The starting design was a 121-residue nanobody directed against a bAvd-like domain-containing protein from the Patescibacteria group. All structures and outcomes here were computed, and none was measured in an experiment.

Target sequence: MFQASYDLLRDIHLARRTFAKTEKYSLGEALERSVLDILLHITDAGRMKHEWKVAAIDQALRELERAKILMRLAWDLQQINDRRMSLWQEAAQKIGRMLGGWRKVA

Starting nanobody: QVQLQESGGGLVQAGGSLRLSCAASGRTDGIYFMGWFRQAPGKEREFVAAIAWATGFTNYADSVKGRFTISRDNAKNTVYLQMNSLKPEDTAVYYCAADVEQDSGEFTEYWGQGTQVTVSS

Here is the predicted structure of the unmutated complex.
């Protein structure tokens, strides 16, 4: 799940370079920040004992849901094409399944 | 070191309410989470609620969602647990806990001594 989140963050960072100016520093920044925070919460949870891992994983899941909303908005505003939206949705769903599975056994 | 002091436990009838408090002292600058755990006799300690210290983001066990509310007062380094609609199943020793990020980047847990909550039917 770390690698999947890292790869998604990289792809979003690169795609943000092509956003229109008005979206790059608002929507694009918010989207990139949300995905960065997923990655950071995963690393923090990995260093925690069982009792706290669930809370940290839930922070990651919250950021993932925020990221999905921002991805949908970026697509609606034509900042990403259909192929990129499909790839990002698939990555987000994969990360969500991994976080959900980790939460159950944490 | 971080020291945690709980207060507010006691005996209450089913359907009643209690508010627990936990004050943190000592080296509190690395506090990442504060929260509450509980342990009933003969059972393993279980997570109840946590709050992220910087952001106020809260997390609850399913068994207490909608009945318990965790909150914080950063100025007092204090976390609260408002427990409403209490049930006999909530009877346990309630422990305050903090997860603290050390300079090394590792996390260390600190625990209070616990406070007894007893819910009579």
């Amino acid at each position: 799940m770390f690698q999947a989140s890292y790869d998604l963050l990289r792809d979003i960072h690169l795609a943000r370079r092509t956003f229109a100016k008005t979206e790059k520093y608002s929507l694009g920044e918010a989207l990139e920040r949300s995905v960065l925070d997923i990655l950071l919460h995963i690393t923090d949870a990995g260093r925690m004992k069982h009792e706290w891992k669930v809370a940290a994983i839930d922070q990651a899941l919250r950021e993932l849901e925020r990221a999905k909303i921002l991805m949908r908005l970026a697509w609606d505003l034509q900042q990403i094409n259909d192929r990129r939206m499909s790839l990002w949705q698939e990555a987000a769903q994969k990360i969500g399944r991994m976080l959900g599975g980790w939460r159950k056994v944490a | 070191q971080v020291q945690l002091q709980e207060s507010g436990g006691g005996l209450v009838q089913a359907g009643g309410s209690l508010r627990l408090s936990c004050a943190a002292s000592g080296r509190t600058d690395g506090i990442y989470f504060m929260g509450w755990f509980r342990q009933a006799p003969g059972k393993e300690r279980e997570f109840v609620a946590a709050i992220a210290w910087a952001t106020g983001f809260t997390n609850y066990a399913d068994s207490v969602k909608g009945r318990f509310t965790i909150s914080r007062d950063n100025a007092k380094n204090t976390v609260y647990l408002q427990m409403n609609s209490l049930k006999p199943e909530d009877t346990a020793v309630y422990y305050c806990a903090a997860d603290v990020e050390q300079d090394s980047g590792e996390f260390t847990e600190y625990w209070g001594q616990g406070t007894q909550v007893t819910v009579s039917s």

Residues are numbered sequentially along each chain, not by an antibody scheme. The nanobody sat on a mostly helical surface, with its Phe33, Phe37, Ala50, Ala97, Asp99 and Glu109 gathered around target Trp52. In CDR1, Tyr32 hydrogen-bonded to target Asp44. CDR2 lay against target Asp58, Gln59 and Arg62, while Glu101 in CDR3 formed a salt bridge with target Arg47.

Every mutation was made in the nanobody, and each design was built on and compared with the reference, the best design up to that point.

## Design 1: two CDR3 contacts

Phe107→Ser + Glu109→Pro replaced a ring lying on target Arg47 and Met48, and a glutamate that touched target Lys49 and hydrogen-bonded to Trp52. Predicted affinity fell sharply, and no reliable binding pose emerged. Lost packing, a lost hydrogen bond or proline's backbone constraint could each have contributed.

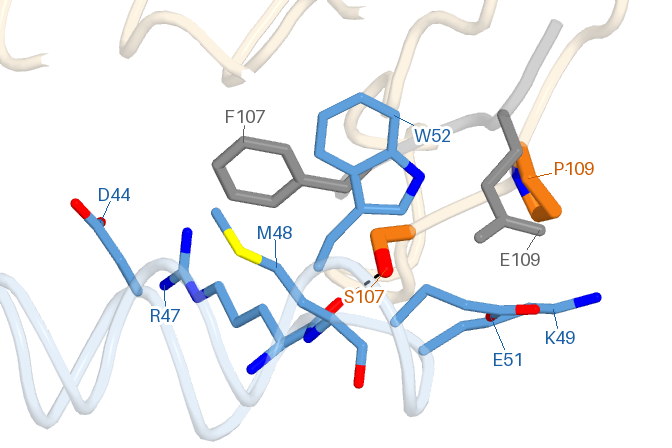
Phe107→Ser + Glu109→Pro near target Arg47, Met48, Lys49 and Trp52, with old side chains gray, new ones orange and target residues blue. The close-ups each come from a single predicted structure, whose polar contacts are dashed; the discussion ignores those that don't recur across predictions.

## Design 2: positions 55 and 99

In Thr55→Gly + Asp99→Asn, the threonine had only grazed target Gln59, and the aspartate had rested on target Trp52. The result was a predicted gain, making this the reference. Gly55 made no lasting contact and Asn99 stayed on Trp52, while a salt bridge from nanobody Arg45 to target Glu51 disappeared. A neutral amide may suit the tryptophan better than a charge, though neither mutation was tested alone.

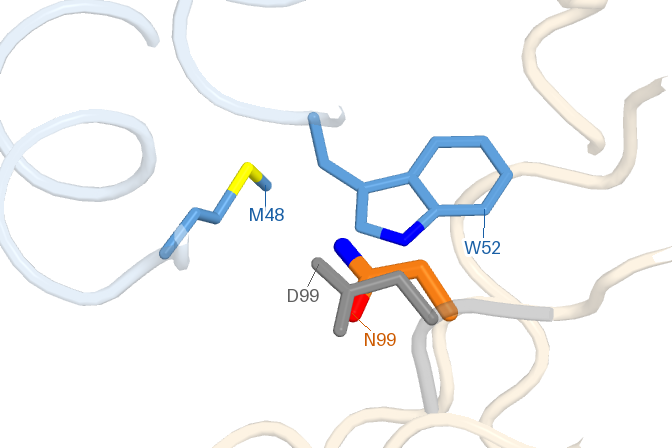
Asp99→Asn beside target Met48 and Trp52.

## Design 3: the CDR2 edge

Phe57→Trp + Asn59→Arg altered a ring covering target Asp58, Gln59 and Arg62, and an amide hydrogen-bonded to Asp58. This design was expected to be a much weaker binder and could not be placed with confidence. Both replacements were larger, so crowding against the helix was plausible.

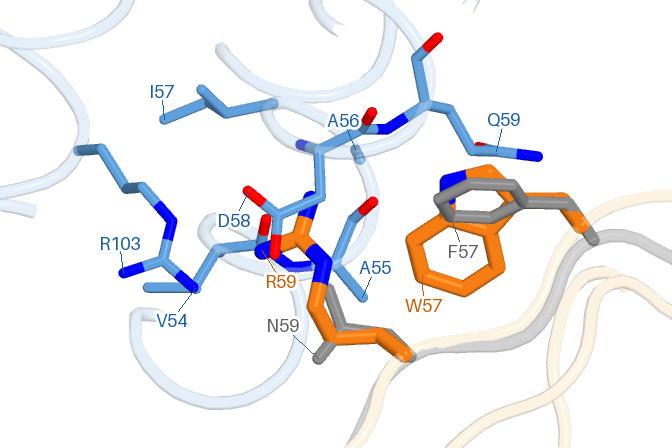
Phe57→Trp + Asn59→Arg, overlaid on the reference pose, near target Ala55, Asp58 and Gln59.

## Design 4: positions 32 and 99

Tyr32→Phe + Asn99→His removed the hydroxyl from a tyrosine bonded to target Asp44 and enlarged a residue touching target Trp52. A large predicted loss followed, with the pose left uncertain. Phenylalanine cannot make that hydrogen bond, but the histidine may also have fitted poorly.

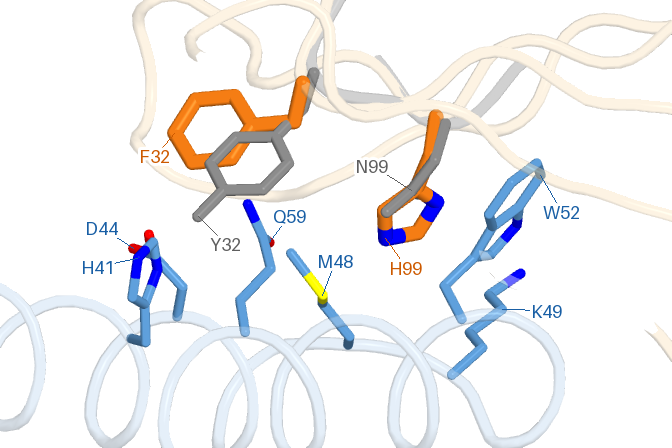
Tyr32→Phe + Asn99→His among target Asp44, Met48 and Trp52.

## Design 5: positions 32, 97 and 99

Tyr32→His + Ala97→Ile + Asn99→Val changed the tyrosine on target Asp44 and Met48, plus two neighbors of target Trp52. The modelled interface deteriorated. Ile97 and Val99 both touched Trp52, but His32 reached only Met48. Losing Asp44 may have outweighed any benefit from the hydrophobic pair.

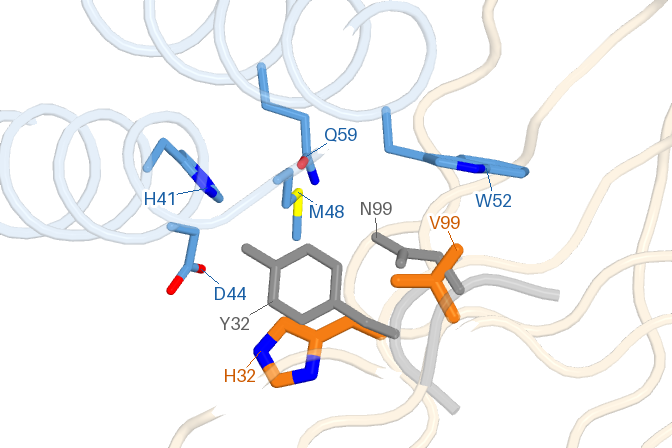
Tyr32→His + Asn99→Val with target Asp44, Met48 and Trp52.

## Design 6: leucine at 109

Glu109→Leu replaced an acid that hydrogen-bonded to target Trp52 but lay near the like-charged target Glu51. Predicted affinity dropped steeply, and the model found no convincing pose. Leucine removed the repulsion along with the hydrogen bond, suggesting that this site needed a polar group.

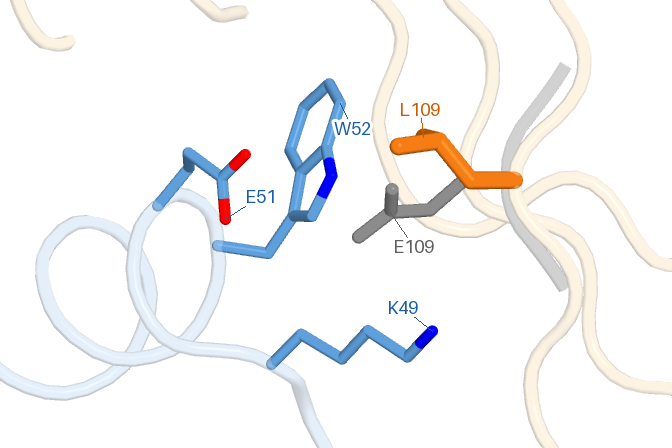
Glu109→Leu next to target Lys49, Glu51 and Trp52.

## Design 7: CDR2 and CDR3 together

Ala52→Leu + Glu106→His + Phe107→Glu changed two residues that merely brushed target Gln59 and Arg47, respectively, and the ring on target Arg47 and Met48. The predicted loss was large, and the binding mode was unresolved. Removing the ring was a likely cause, though the three effects could not be separated.

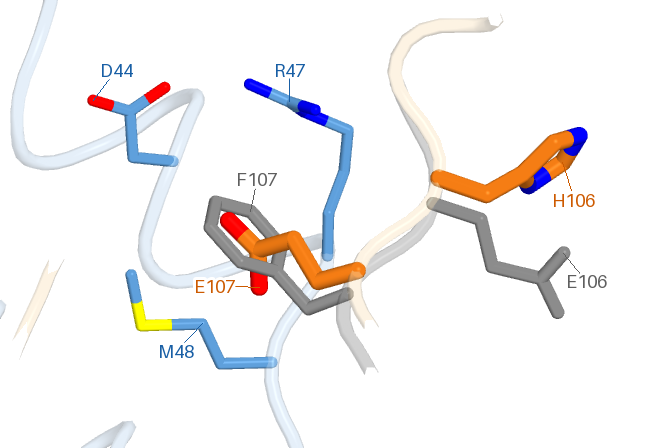
Glu106→His + Phe107→Glu, superimposed on the reference pose, near target Asp44, Arg47 and Met48.

## Design 8: threonine at 109

Glu109→Thr shortened and neutralized the side chain lying by target Lys49, Glu51 and Trp52. Predicted affinity rose sharply, and this became the reference. Thr109 still packed against Trp52 and hydrogen-bonded to it, and now bonded to Glu51 as well. A hydroxyl can both donate and accept hydrogen bonds, so it probably turned a repelling neighbor into a partner.

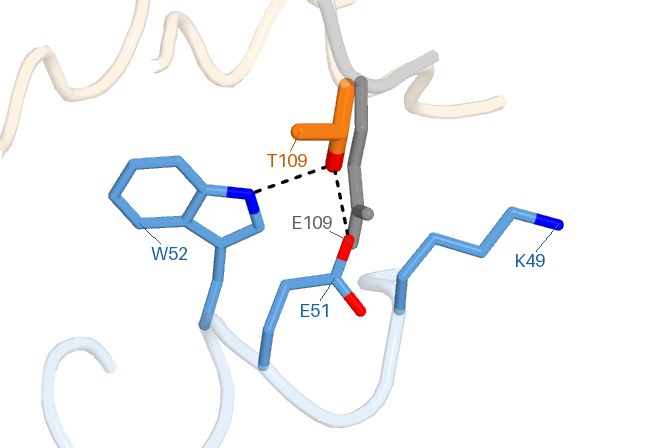
Glu109→Thr beside target Lys49, Glu51 and Trp52.

## Design 9: positions 33 and 99

Phe33→His + Asn99→Gly replaced a ring spanning target Met48, Trp52, Ala55, Ala56 and Gln59, and an amide on Trp52. The modelled interface deteriorated badly. His33 kept only Met48 and Trp52, Gly99 hardly reached the tryptophan, and nanobody Tyr32 traded target Asp44 for Trp52. Together the mutations seemed to hollow out the central packing.

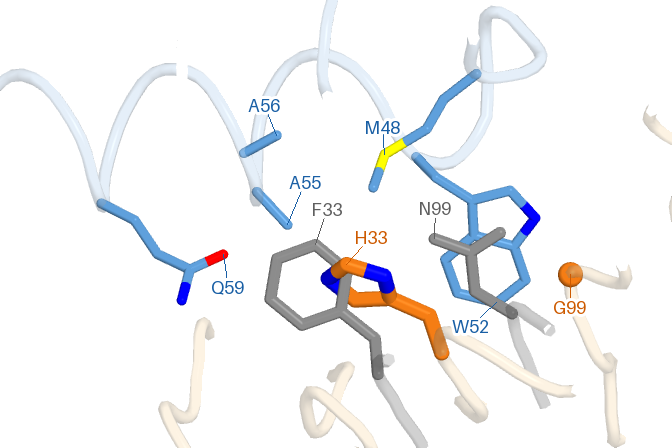
Phe33→His + Asn99→Gly against target Met48, Trp52, Ala55, Ala56 and Gln59.

## Design 10: position 102

Gln102→Glu added a charge at a position with no persistent target contact. Predicted affinity was essentially unchanged, and the reference stayed. Glu102 also remained clear of the target, which probably explained the indifference, although nanobody Ala50 lost touch with target Trp52.

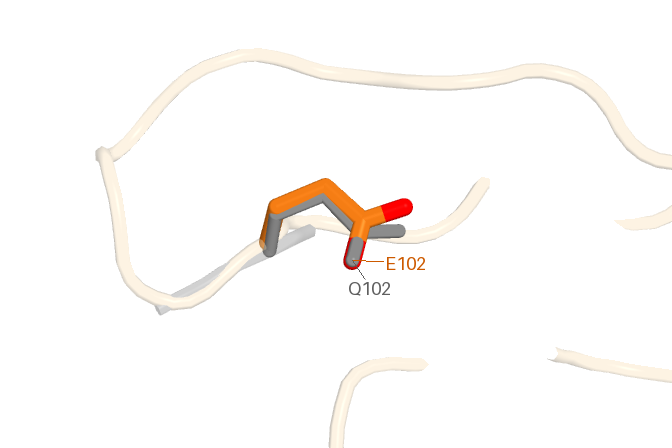
Gln102→Glu, with no target residue near enough to show.

## Design 11: position 107

Phe107→Glu, this time alone, exchanged the ring on target Arg47 and Met48 for an acid. A far weaker binder was predicted. Glu107 touched Met48 and hydrogen-bonded to the backbone of target Lys49, but formed no salt bridge with Arg47. Nanobody Tyr32 and Thr109 also lost their bonds to target Asp44 and Glu51. The ring apparently steadied the surrounding interface in a way the acid could not.

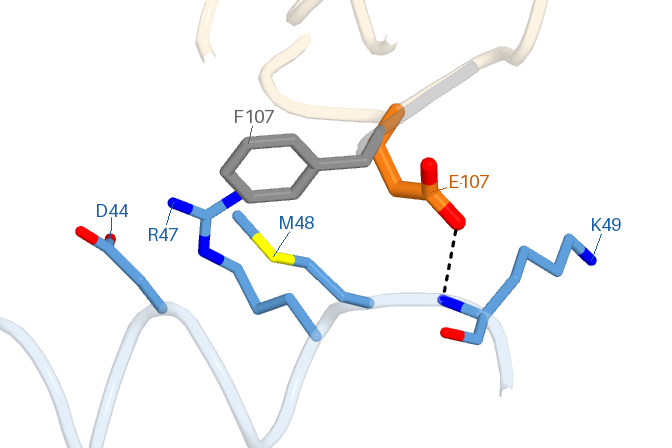
Phe107→Glu near target Asp44, Arg47, Met48 and Lys49.

## Design 12: positions 32 and 50

Tyr32→Ser + Ala50→Asn changed the tyrosine, here bonded to target His41 and Asp44, and an alanine against target Trp52. Predicted affinity fell a long way. Ser32 only skimmed target Met48, Asn50 stayed on Trp52, and nanobody Asn59 lost its bond to target Asp58. Serine's hydroxyl likely lacked the reach of tyrosine's, though Asn50 may have shared the blame.

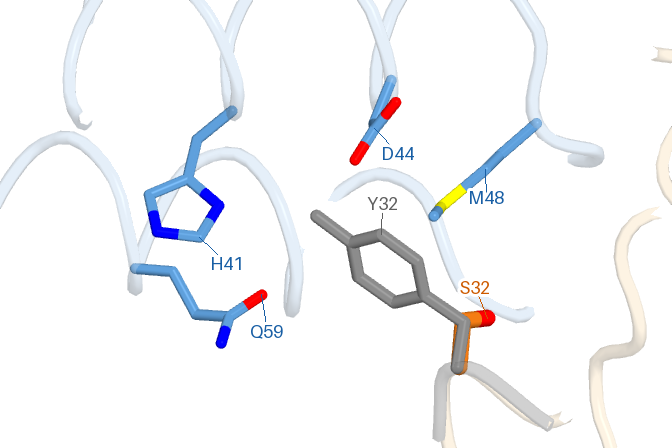
Tyr32→Ser with target His41, Asp44 and Met48.

## Design 13: position 57

Phe57→Leu put an aliphatic side chain where the ring had covered target Asp58, Gln59 and Arg62. This brought a predicted loss. Leu57 retained Gln59 and Arg62 but not Asp58, suggesting that a flat ring covered this stretch of helix better.

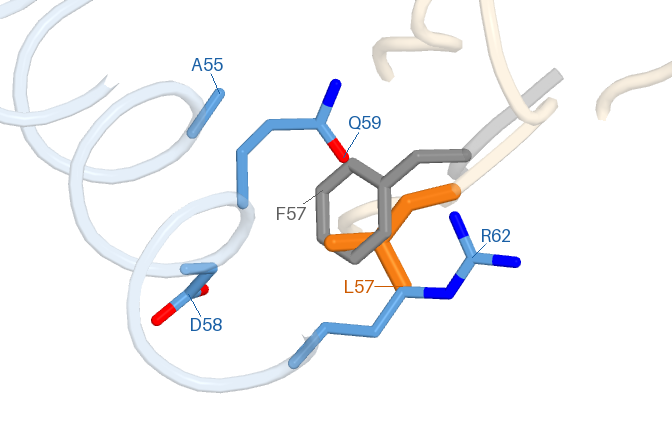
Phe57→Leu facing target Asp58, Gln59 and Arg62.

## Design 14: positions 29, 99 and 102

Asp29→Gly + Asn99→Val + Gln102→Glu altered two residues without stable target contacts and the amide on target Trp52. The modelled interface improved, and all three mutations entered the reference. Val99 touched both target Met48 and Trp52, while Gly29 and Glu102 stayed out of contact. Nanobody Tyr32 gained a hydrogen bond to target Gln59, and Phe33 left Met48.

Valine's hydrophobic packing was the likeliest benefit, since Gln102→Glu alone had been neutral, but Gly29 could not be excluded. Valine had also appeared in design 5, where the accompanying mutations may have masked its effect.

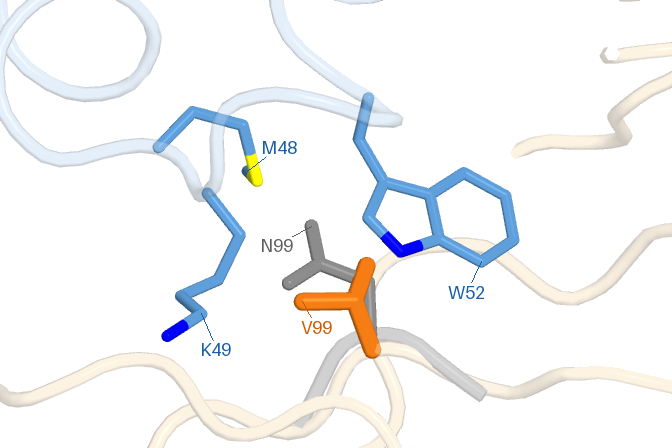
Asn99→Val beside target Met48, Lys49 and Trp52.

## Design 15: positions 99 and 109

Val99→Met + Thr109→Arg lengthened the valine on target Met48 and Trp52 and the threonine bonded to target Glu51 and Trp52. The predicted loss was severe, with no dependable pose. Arginine might have paired with Glu51, but bulk or repulsion from target Lys49 may have prevailed, and methionine's share was unknown.

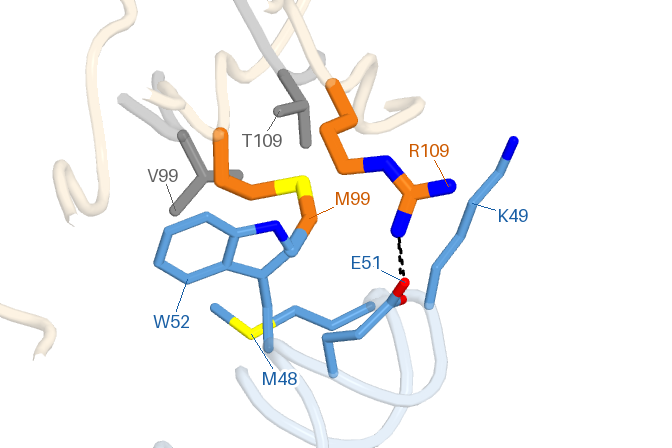
Val99→Met + Thr109→Arg around target Met48, Lys49, Glu51 and Trp52.

## Design 16: phenylalanine at 109

Thr109→Phe placed a ring where threonine had bonded to target Glu51 and Trp52. The design was expected to bind far more weakly, and its position on the target was uncertain. Like leucine, phenylalanine probably offered bulk where hydrogen bonding was needed.

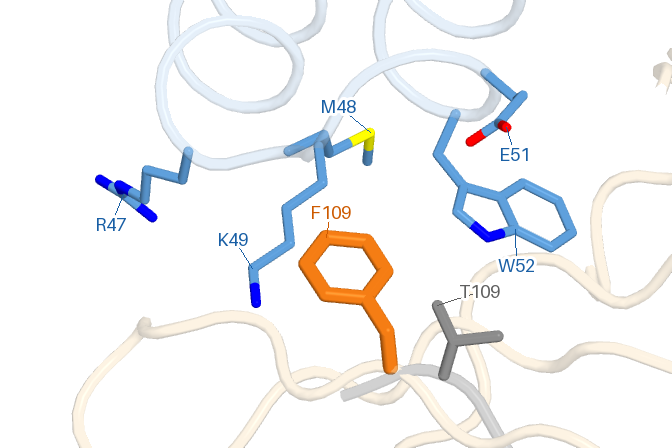
Thr109→Phe among target Lys49, Glu51 and Trp52.

## Design 17: aspartate at 109

Thr109→Asp swapped the hydroxyl bonded to target Glu51 and Trp52 for a short acid. Predicted affinity declined steeply. Asp109 kept the bond to Trp52 but set a negative charge beside Glu51, and contacts gained elsewhere, including nanobody Arg45's salt bridge to Glu51, did not compensate. Shortness alone evidently did not account for threonine's advantage.

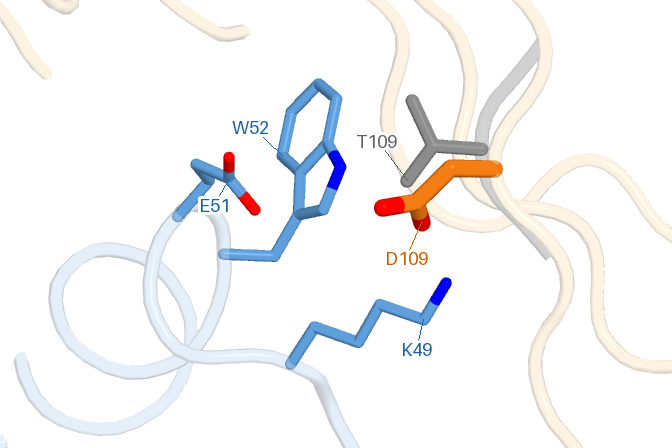
Thr109→Asp next to target Lys49, Glu51 and Trp52.

## Design 18: positions 99, 108 and 109

Val99→Leu + Thr108→Pro + Thr109→Glu changed the valine on target Met48 and Trp52, a threonine with no regular contact, and the threonine bonded to target Glu51 and Trp52. The modelled interface became much worse. Leu99 kept valine's partners, and Pro108 stayed off the target. Glu109 formed a salt bridge with target Lys49 but again lay near Glu51, while nanobody Glu101 lost its salt bridge to target Arg47. Renewed repulsion probably contributed, perhaps alongside a loop distorted by proline.

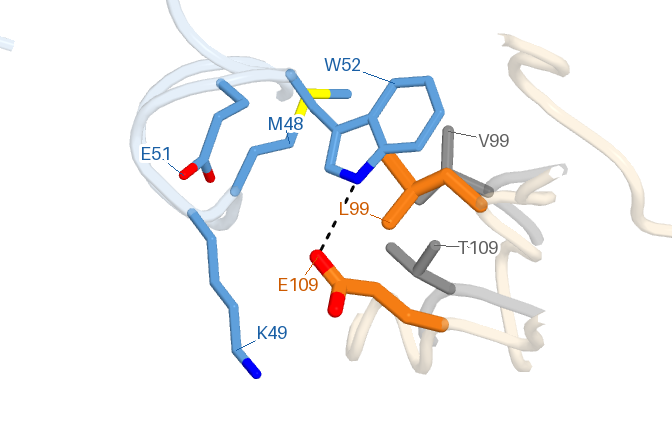
Val99→Leu + Thr109→Glu near target Met48, Lys49, Glu51 and Trp52.

## What the predictions favor

Design 14 was the best overall, with a confidently modelled interface and a large predicted gain over the start. It carried Asp29→Gly + Thr55→Gly + Asp99→Val + Gln102→Glu + Glu109→Thr.

Final nanobody: QVQLQESGGGLVQAGGSLRLSCAASGRTGGIYFMGWFRQAPGKEREFVAAIAWAGGFTNYADSVKGRFTISRDNAKNTVYLQMNSLKPEDTAVYYCAAVVEEDSGEFTTYWGQGTQVTVSS

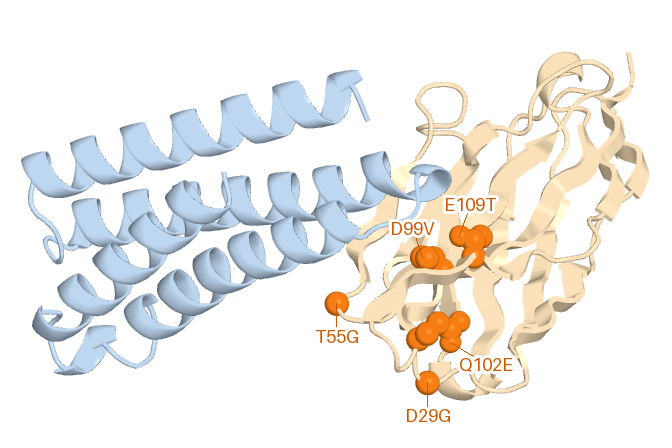
The final complex, with the target pale blue, the nanobody pale orange and side chains that differ from the start as orange spheres.

The predictions favored a snug, largely hydrophobic surround for target Trp52 and Met48, supplied by nanobody Phe33, Phe37, Ala50, Ala97, Val99 and Phe107. The clearest preference was at nanobody position 109, for a small, neutral hydroxyl side chain able to bond to both target Glu51 and Trp52.

At the edges, they favored keeping nanobody Tyr32 to reach target Asp44, Phe57 over target Asp58, Gln59 and Arg62, Asn59 bonded to Asp58, and Glu101 paired with target Arg47. They argued against acids or large hydrophobic groups at 109, an acid at 107 and leucine at 57. Less certainly, because other mutations came along, they also disfavored replacing Tyr32 or Phe33 and enlarging the two CDR2 contacts.